Client: The target is DNA polymerase III subunit psi from Ferrimonas.

Target sequence: MSKLSNKLSLRHTAVLQQMGITPYVVPEKPAELCLVNVDDSALQHPLILDVLALLQLEPSQCKVAPEQATVKAKRYWQLKHDMPTRPTHLNTATLAELAEPAAKRRLWQRLQSWL

Starting nanobody: DVQLVESGGGLVQAGGSLRLSCAASGFTFSDHTMYWGRQAPGKGREWVSGTKDRSGSPAYASSVKGRFTISRDNAKNTLYLQMNNLKPEDTALYYCARVTRFPQLDSFEALFHWGQGTQVTVSS

The two are predicted to dock like this:
């Protein structure tokens, strides 16, 4: 199945199926990373860019959102409440709070399981 | 003290090639993941490529994939970036960086040691 055919996935496009045509629409790939509780300017912020470099990601592989539910991604970095890291979630202080050295040290600790 | 010194930049015509070098000293080079980044005038820092230590392949930004090749020579403490088929949009200050594992550092920037950079200018 070609790359375009891969985007056609299991989507149930009712109109095409009712016509007896298997839909060719391949689902949109999730972003590699979604940054939550930030705006678009975050993808130009030096700290964010440094973390993306650590993860070997570029800004174009990332999306931003006010809340997780609004964007589909493979992994999420939630800049809101510092909490233990999970396979799909990195939870840290807000971007403003990450200016503080103690918050940066905790960010480094949270990142370890993703490196 | 840690030093990273880039070289090999210059002026080149579009479609040309350059090989950048990063001479490292003051640390055990083979123990560190190494990175190339770049910064064009008036723009933010952009990750270009990184080495992968744990049997993974090197990683590349999509804008350079297939054109740039990162490599390292641990015996010479040197990181390389082979840049082929250069385009005007590749014009930037190129710098290498390393990551350290210093949980006691006071700032996140201290977890990266950046070189001073080498200028690459691609004319159309």

Consultant: All structures and outcomes here are computed predictions, untested by experiment.

Client: Numbering each chain sequentially, the first trial changes the binder's threonine 100 to methionine and phenylalanine 112 to tryptophan, both in CDR3. Thr100 grazes target Trp108, while Phe112 rests against target Asp50 and Leu54.

Consultant: Predicted binding is essentially unchanged, so the start remains the parent, our best design so far. Met100 still only grazes the target. Trp112 hydrogen-bonds to target Asp50 and meets Ala53 and Leu54, but binder Trp47 loses target Glu58, perhaps offsetting any gain.

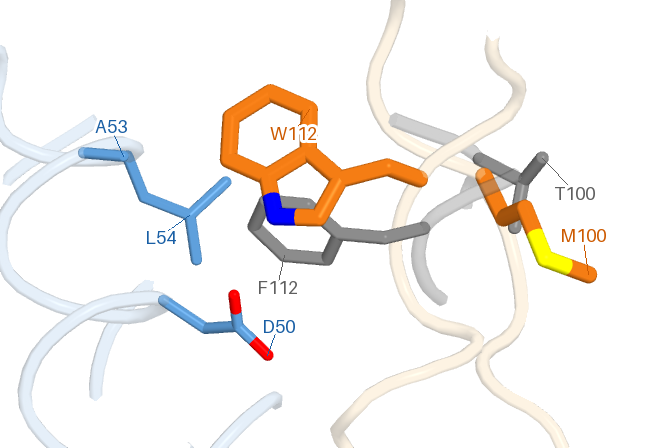
Phenylalanine 112 to tryptophan and threonine 100 to methionine, with old side chains gray, new ones orange, and target Asp50, Ala53 and Leu54 blue. Here and below, any dashes link polar atoms that lie close in one sampled model; the text goes by what most predictions agree on, which may be fewer bonds.

Client: What about threonine 100 to tyrosine with aspartate 106 to tryptophan? Asp106, in CDR3, forms a salt bridge with target Arg105.

Consultant: This is predicted to bind more tightly and becomes the parent. The binder shifts, and Trp106 lies against target Leu47, Val51, Leu54, Lys104, Leu107 and Trp108, while binder Phe108 trades part of that patch for target Ala53. Covering hydrophobic surface with a large ring plausibly helps, though Tyr100, still barely in contact, may contribute.

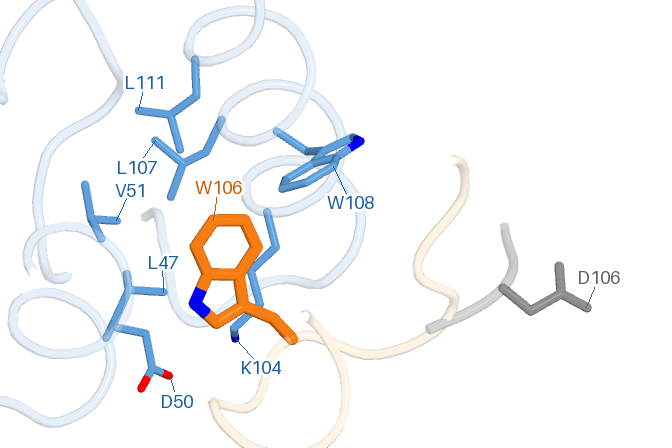
Aspartate 106 to tryptophan near target Leu47, Val51 and Trp108, with the old binder overlaid on the new pose.

Client: And tryptophan 106 to aspartate with glutamate 109 to aspartate? Trp106 covers that patch; Glu109, also in CDR3, has no consistent contact.

Consultant: The variant is far inferior by the score. It has no reliable placement, so new contacts are unknown. Uncovering the patch, shortening residue 109, or both could be responsible.

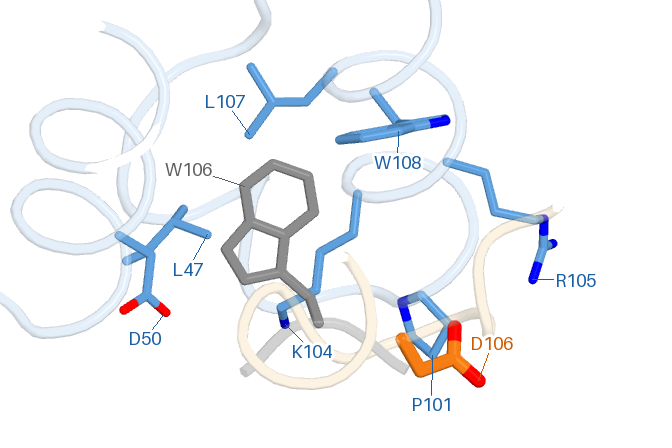
Tryptophan 106 to aspartate, overlaid on the parent's pose, with target Leu47, Lys104, Arg105 and Trp108.

Client: Next come arginine 54 to lysine in CDR2 and phenylalanine 108 to leucine in CDR3. Arg54 has no lasting contact; Phe108 touches target Ala53 and makes a backbone hydrogen bond to Asp50.

Consultant: Expected binding is about level, and the parent stays. Lys54 has no steady partner either, and Leu108 just brushes target Asp50 and Ala53. The ring seems dispensable in this pose.

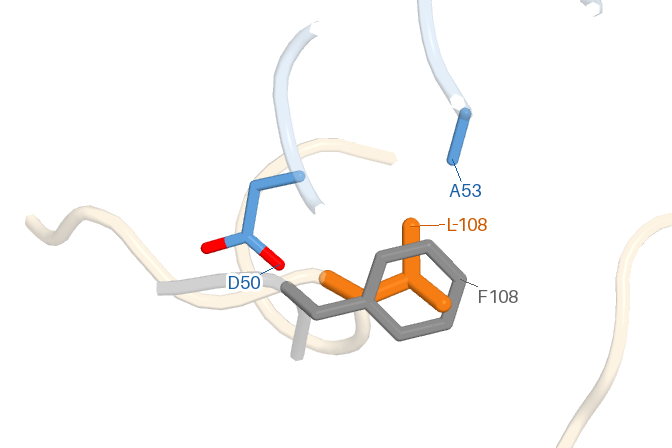
Phenylalanine 108 to leucine beside target Asp50 and Ala53.

Client: How about glycine 50 to leucine in CDR2 and valine 99 to methionine in CDR3? Gly50 skims target Gln56, and Val99 sits against target Leu54 and Trp108.

Consultant: The pair is predicted to impair binding, and the pose is uncertain. Methionine may be too long for valine's space, but neither replacement is tested alone.

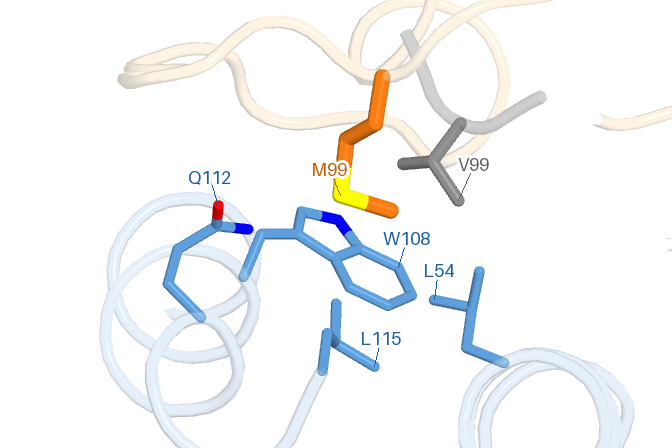
Valine 99 to methionine with target Leu54, Trp108, Gln112 and Leu115.

Client: What of tyrosine 35 to threonine in CDR1, plus phenylalanine 112 to methionine? Tyr35 hydrogen-bonds to the backbone of target Leu54 and touches Gln56; Phe112 contacts that same leucine.

Consultant: By the model, this variant is much less likely to bind. No dependable pose emerges; removing two aromatic rings may strip away support around target Leu54.

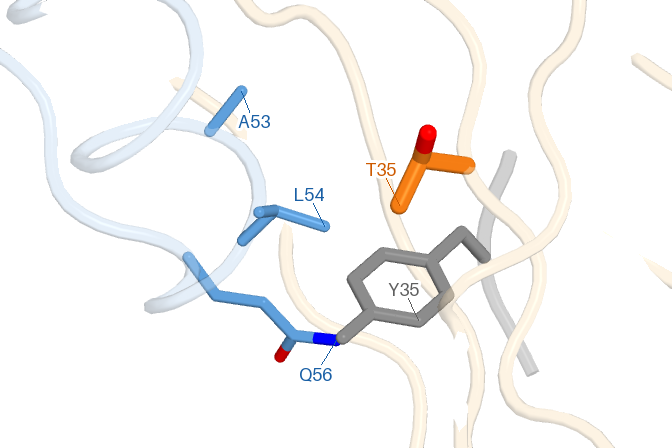
Tyrosine 35 to threonine with target Ala53, Leu54 and Gln56.

Client: Take arginine 101 to valine and phenylalanine 108 to asparagine. Arg101, in CDR3, grazes target Trp108, and Phe108 meets target Asp50 and Ala53.

Consultant: It is expected to be a much weaker binder, with no clear placement. Since leucine is tolerated at binder position 108, polar asparagine may suit it poorly, or losing Arg101 may disturb the loop.

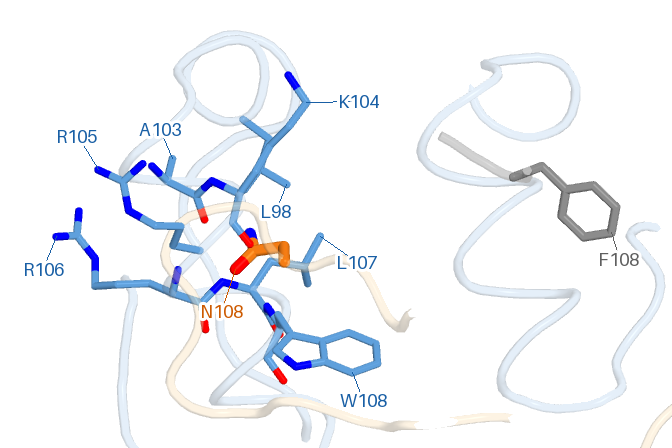
Phenylalanine 108 to asparagine, overlaid on the parent's pose, with target Lys104, Arg105 and Trp108.

Client: And valine 99 to tyrosine with phenylalanine 112 to tryptophan? Both old residues touch target Leu54, and Val99 also reaches target Trp108.

Consultant: This is predicted to bind far more weakly, and its contacts are unresolved. Trp112 is tolerated in the first trial, albeit in another parent, so crowding at 99 is the likelier cause.

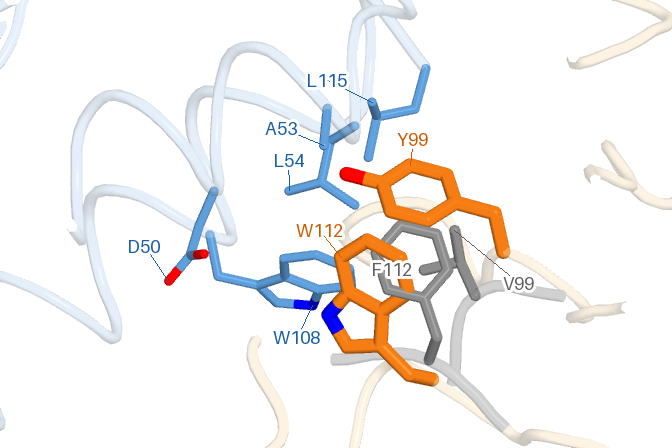
Valine 99 to tyrosine and phenylalanine 112 to tryptophan, overlaid on the parent's pose, with target Asp50, Leu54 and Trp108.

Client: What happens with threonine 33 to glutamine in CDR1 and proline 103 to methionine in CDR3? Thr33 brushes target Gln56; Pro103 leans on target Trp108.

Consultant: By the score, the result is far inferior. The model cannot place it reliably. Proline's rigidity may shape the loop, although Gln33 could equally be the problem.

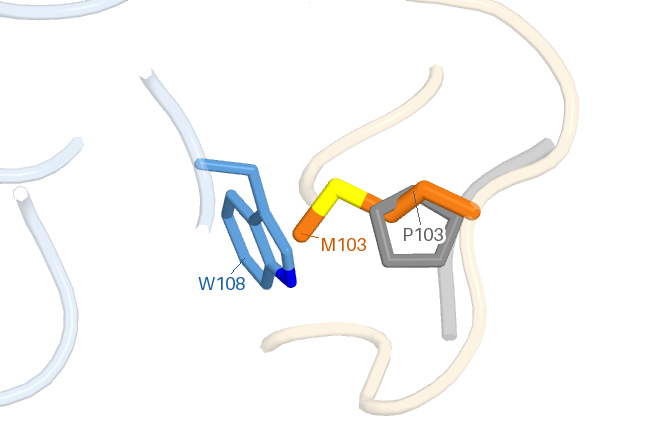
Proline 103 to methionine, overlaid on the parent's pose, with target Trp108.

Client: Suppose threonine 33 to glutamine comes with glycine 50 to histidine. Both old residues lightly touch target Gln56.

Consultant: That is predicted to impair binding severely, leaving no trustworthy pose. Two larger side chains may crowd target Gln56, and Gln33 is common to this setback and the previous one.

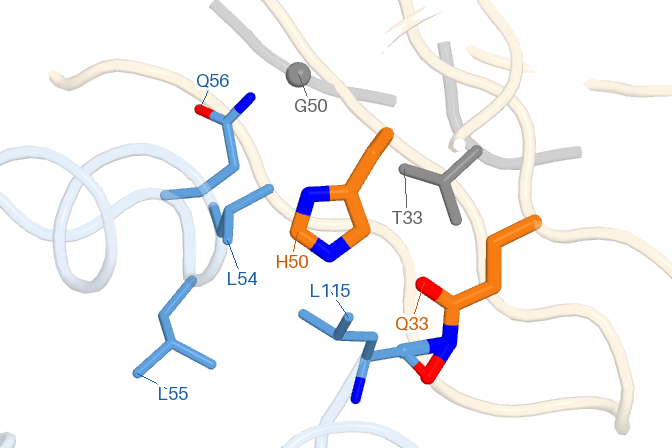
Glycine 50 to histidine and threonine 33 to glutamine with target Leu54, Leu55 and Gln56.

Client: And glycine 50 to lysine with arginine 101 to tyrosine? The old residues skim target Gln56 and Trp108, respectively.

Consultant: The variant is expected to be a weaker binder. In a shifted pose, Lys50 lies against target Gln56 and Tyr101 has no steady contact. Binder Trp47 gains a hydrogen bond to the backbone of target Leu57, but binder Tyr35 loses its hold on target Leu54 and Gln56. The losses may outweigh the gains.

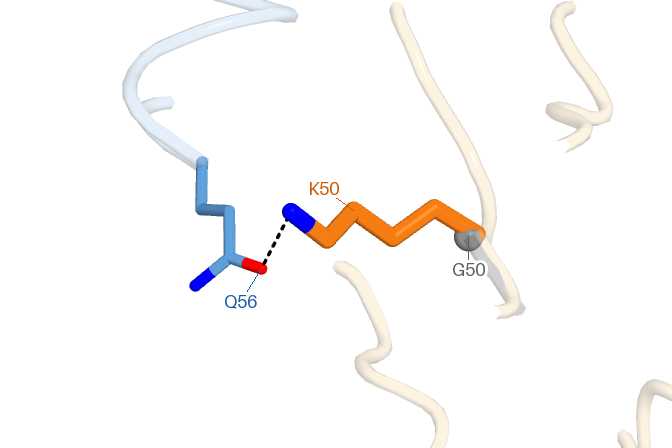
Glycine 50 to lysine beside target Gln56, with the old binder overlaid on the new pose.

Client: What about lysine 52 to arginine and arginine 54 to asparagine, in CDR2? Lys52 grazes target Gln56, and Arg54 has no regular partner.

Consultant: Binding is far less likely, by the model. The pose is uncertain, and those sparse original contacts do not explain the drop.

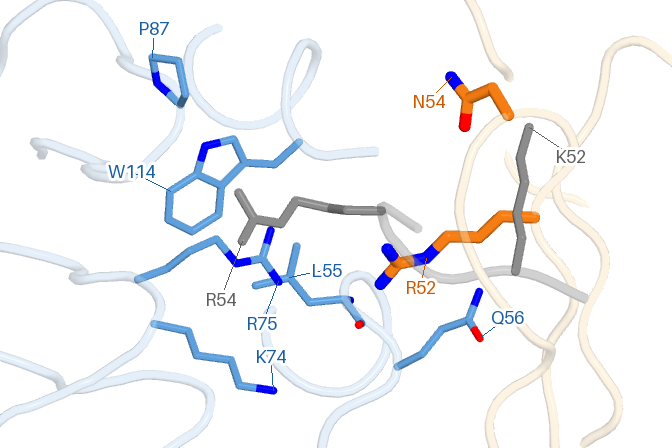
Lysine 52 to arginine and arginine 54 to asparagine, overlaid on the parent's pose, with target Gln56, Lys74 and Arg75.

Client: Next are glycine 50 to leucine and tryptophan 106 to aspartate. Gly50 skims target Gln56, while Trp106 covers the hydrophobic patch around target Leu47 and Val51.

Consultant: The pair is predicted to improve binding and is carried forward in a new parent. The pose shifts: Leu50 rests against target Gln56, and Asp106 forms a salt bridge with target Arg105. In the binder's framework, Glu46 reaches target Pro59 and Trp47 hydrogen-bonds to the backbone of target Leu57. Binder Tyr35 trades target Leu54 and Gln56 for Ala53.

Both replacements appear earlier in inferior variants, so either their partners there do the harm, or these two work together to favor the new pose.

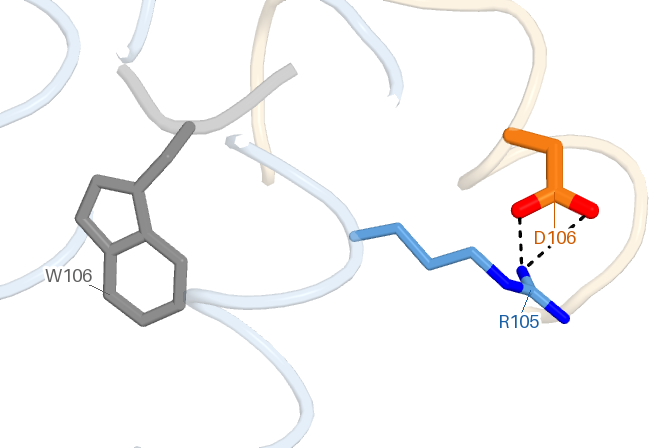
Tryptophan 106 to aspartate beside target Arg105, with the old binder overlaid on the new pose.

Client: How about tyrosine 35 to phenylalanine and alanine 110 to lysine? Tyr35 now touches target Ala53; Ala110, in CDR3, brushes target Asp50 and Lys104.

Consultant: This is predicted to bind much more weakly, without a settled pose. A long, positive side chain may fit badly beside target Lys104, though the lost tyrosine hydroxyl could also matter.

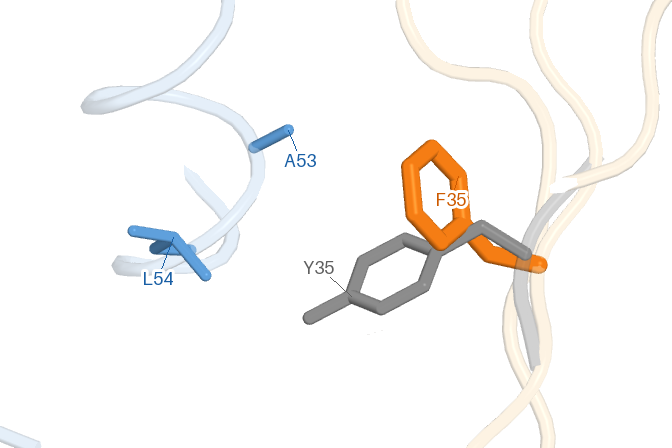
Tyrosine 35 to phenylalanine, overlaid on the parent's pose, with target Ala53 and Leu54.

Client: And alanine 59 to leucine in CDR2, with leucine 111 to methionine in CDR3? Ala59 grazes target Gln56. Leu111 contacts target Leu47, Asp50, Val51 and Lys104, and its backbone hydrogen-bonds to that aspartate.

Consultant: A far weaker binder is expected, and its placement is unclear. Flexible methionine may fill the patch less well than branched leucine, or Leu59 may crowd target Gln56.

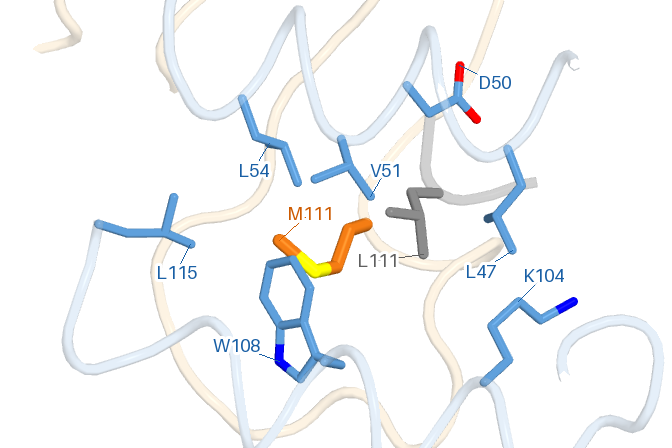
Leucine 111 to methionine, overlaid on the parent's pose, with target Leu47, Asp50, Val51 and Lys104.

Client: What of leucine 50 to tyrosine and phenylalanine 108 to tryptophan? Leu50 touches target Gln56, and Phe108 now makes a backbone hydrogen bond to target Lys104.

Consultant: This variant is far inferior by the score. With no reliable pose, I can only suggest that one or both bulkier side chains do not fit.

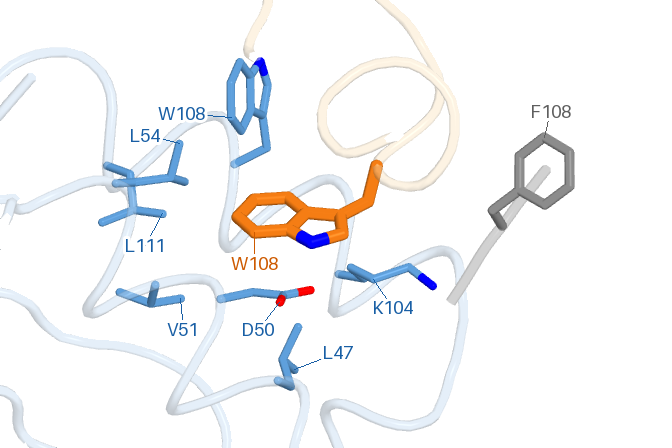
Phenylalanine 108 to tryptophan, overlaid on the parent's pose, with target Leu47, Asp50 and Lys104.

Client: And phenylalanine 108 to tyrosine with alanine 110 to glycine? Phe108 has that backbone bond, and Ala110 brushes target Asp50 and Lys104.

Consultant: It is predicted to bind more tightly and becomes the parent. Tyr108 keeps the backbone bond, and Gly110 lightly touches target Leu47, Asp50 and Lys104. Target Asp50 gains hydrogen bonds from binder Trp114 and the backbone of binder Phe112. Glycine may let the loop settle closer, but its effect cannot be separated from tyrosine's.

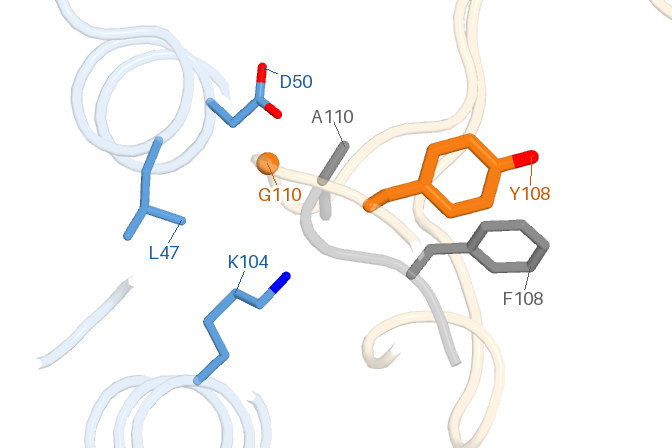
Alanine 110 to glycine and phenylalanine 108 to tyrosine with target Leu47, Asp50 and Lys104.

Client: Which design is best overall?

Consultant: That last parent, which is far superior to the start by the score. It carries Leu50, Tyr100, Tyr108 and Gly110, with position 106 back to aspartate.

Final sequence: DVQLVESGGGLVQAGGSLRLSCAASGFTFSDHTMYWGRQAPGKGREWVSLTKDRSGSPAYASSVKGRFTISRDNAKNTLYLQMNNLKPEDTALYYCARVYRFPQLDSYEGLFHWGQGTQVTVSS

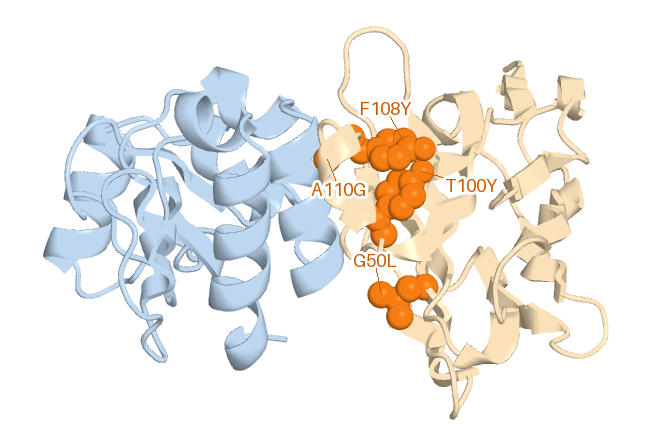
The final complex, with the target pale blue, the binder pale orange, and side chains that differ from the start as orange spheres.

Client: So what does this target want from a binder?

Consultant: The predictions favor hydrophobic CDR3 side chains against its helices: Leu111 on target Leu47, Phe112 on target Ala53 and Leu54, and Val99 and Phe102 on target Trp108. Polar links accompany them. Binder Asp106 pairs with target Arg105, the loop's backbone bonds to target Lys104 and Asp50, and binder Trp114 also bonds to that aspartate.

Alongside, binder Tyr35 and Trp47 meet target Ala53, while binder Trp47, Leu50, Ala61 and Ser62 hold the target's loop from Gln56 to Glu58. The favored binder has leucine at 50, a compact residue at 99 and a tiny one at 110.

The predictions argue against enlarging binder positions 33, 59 or 99, putting lysine or an aromatic ring at 50, putting lysine at 110, or giving up Tyr35 or Leu111. Each warning rests on paired replacements, and the same side chain can fare differently when its partner or the pose changes.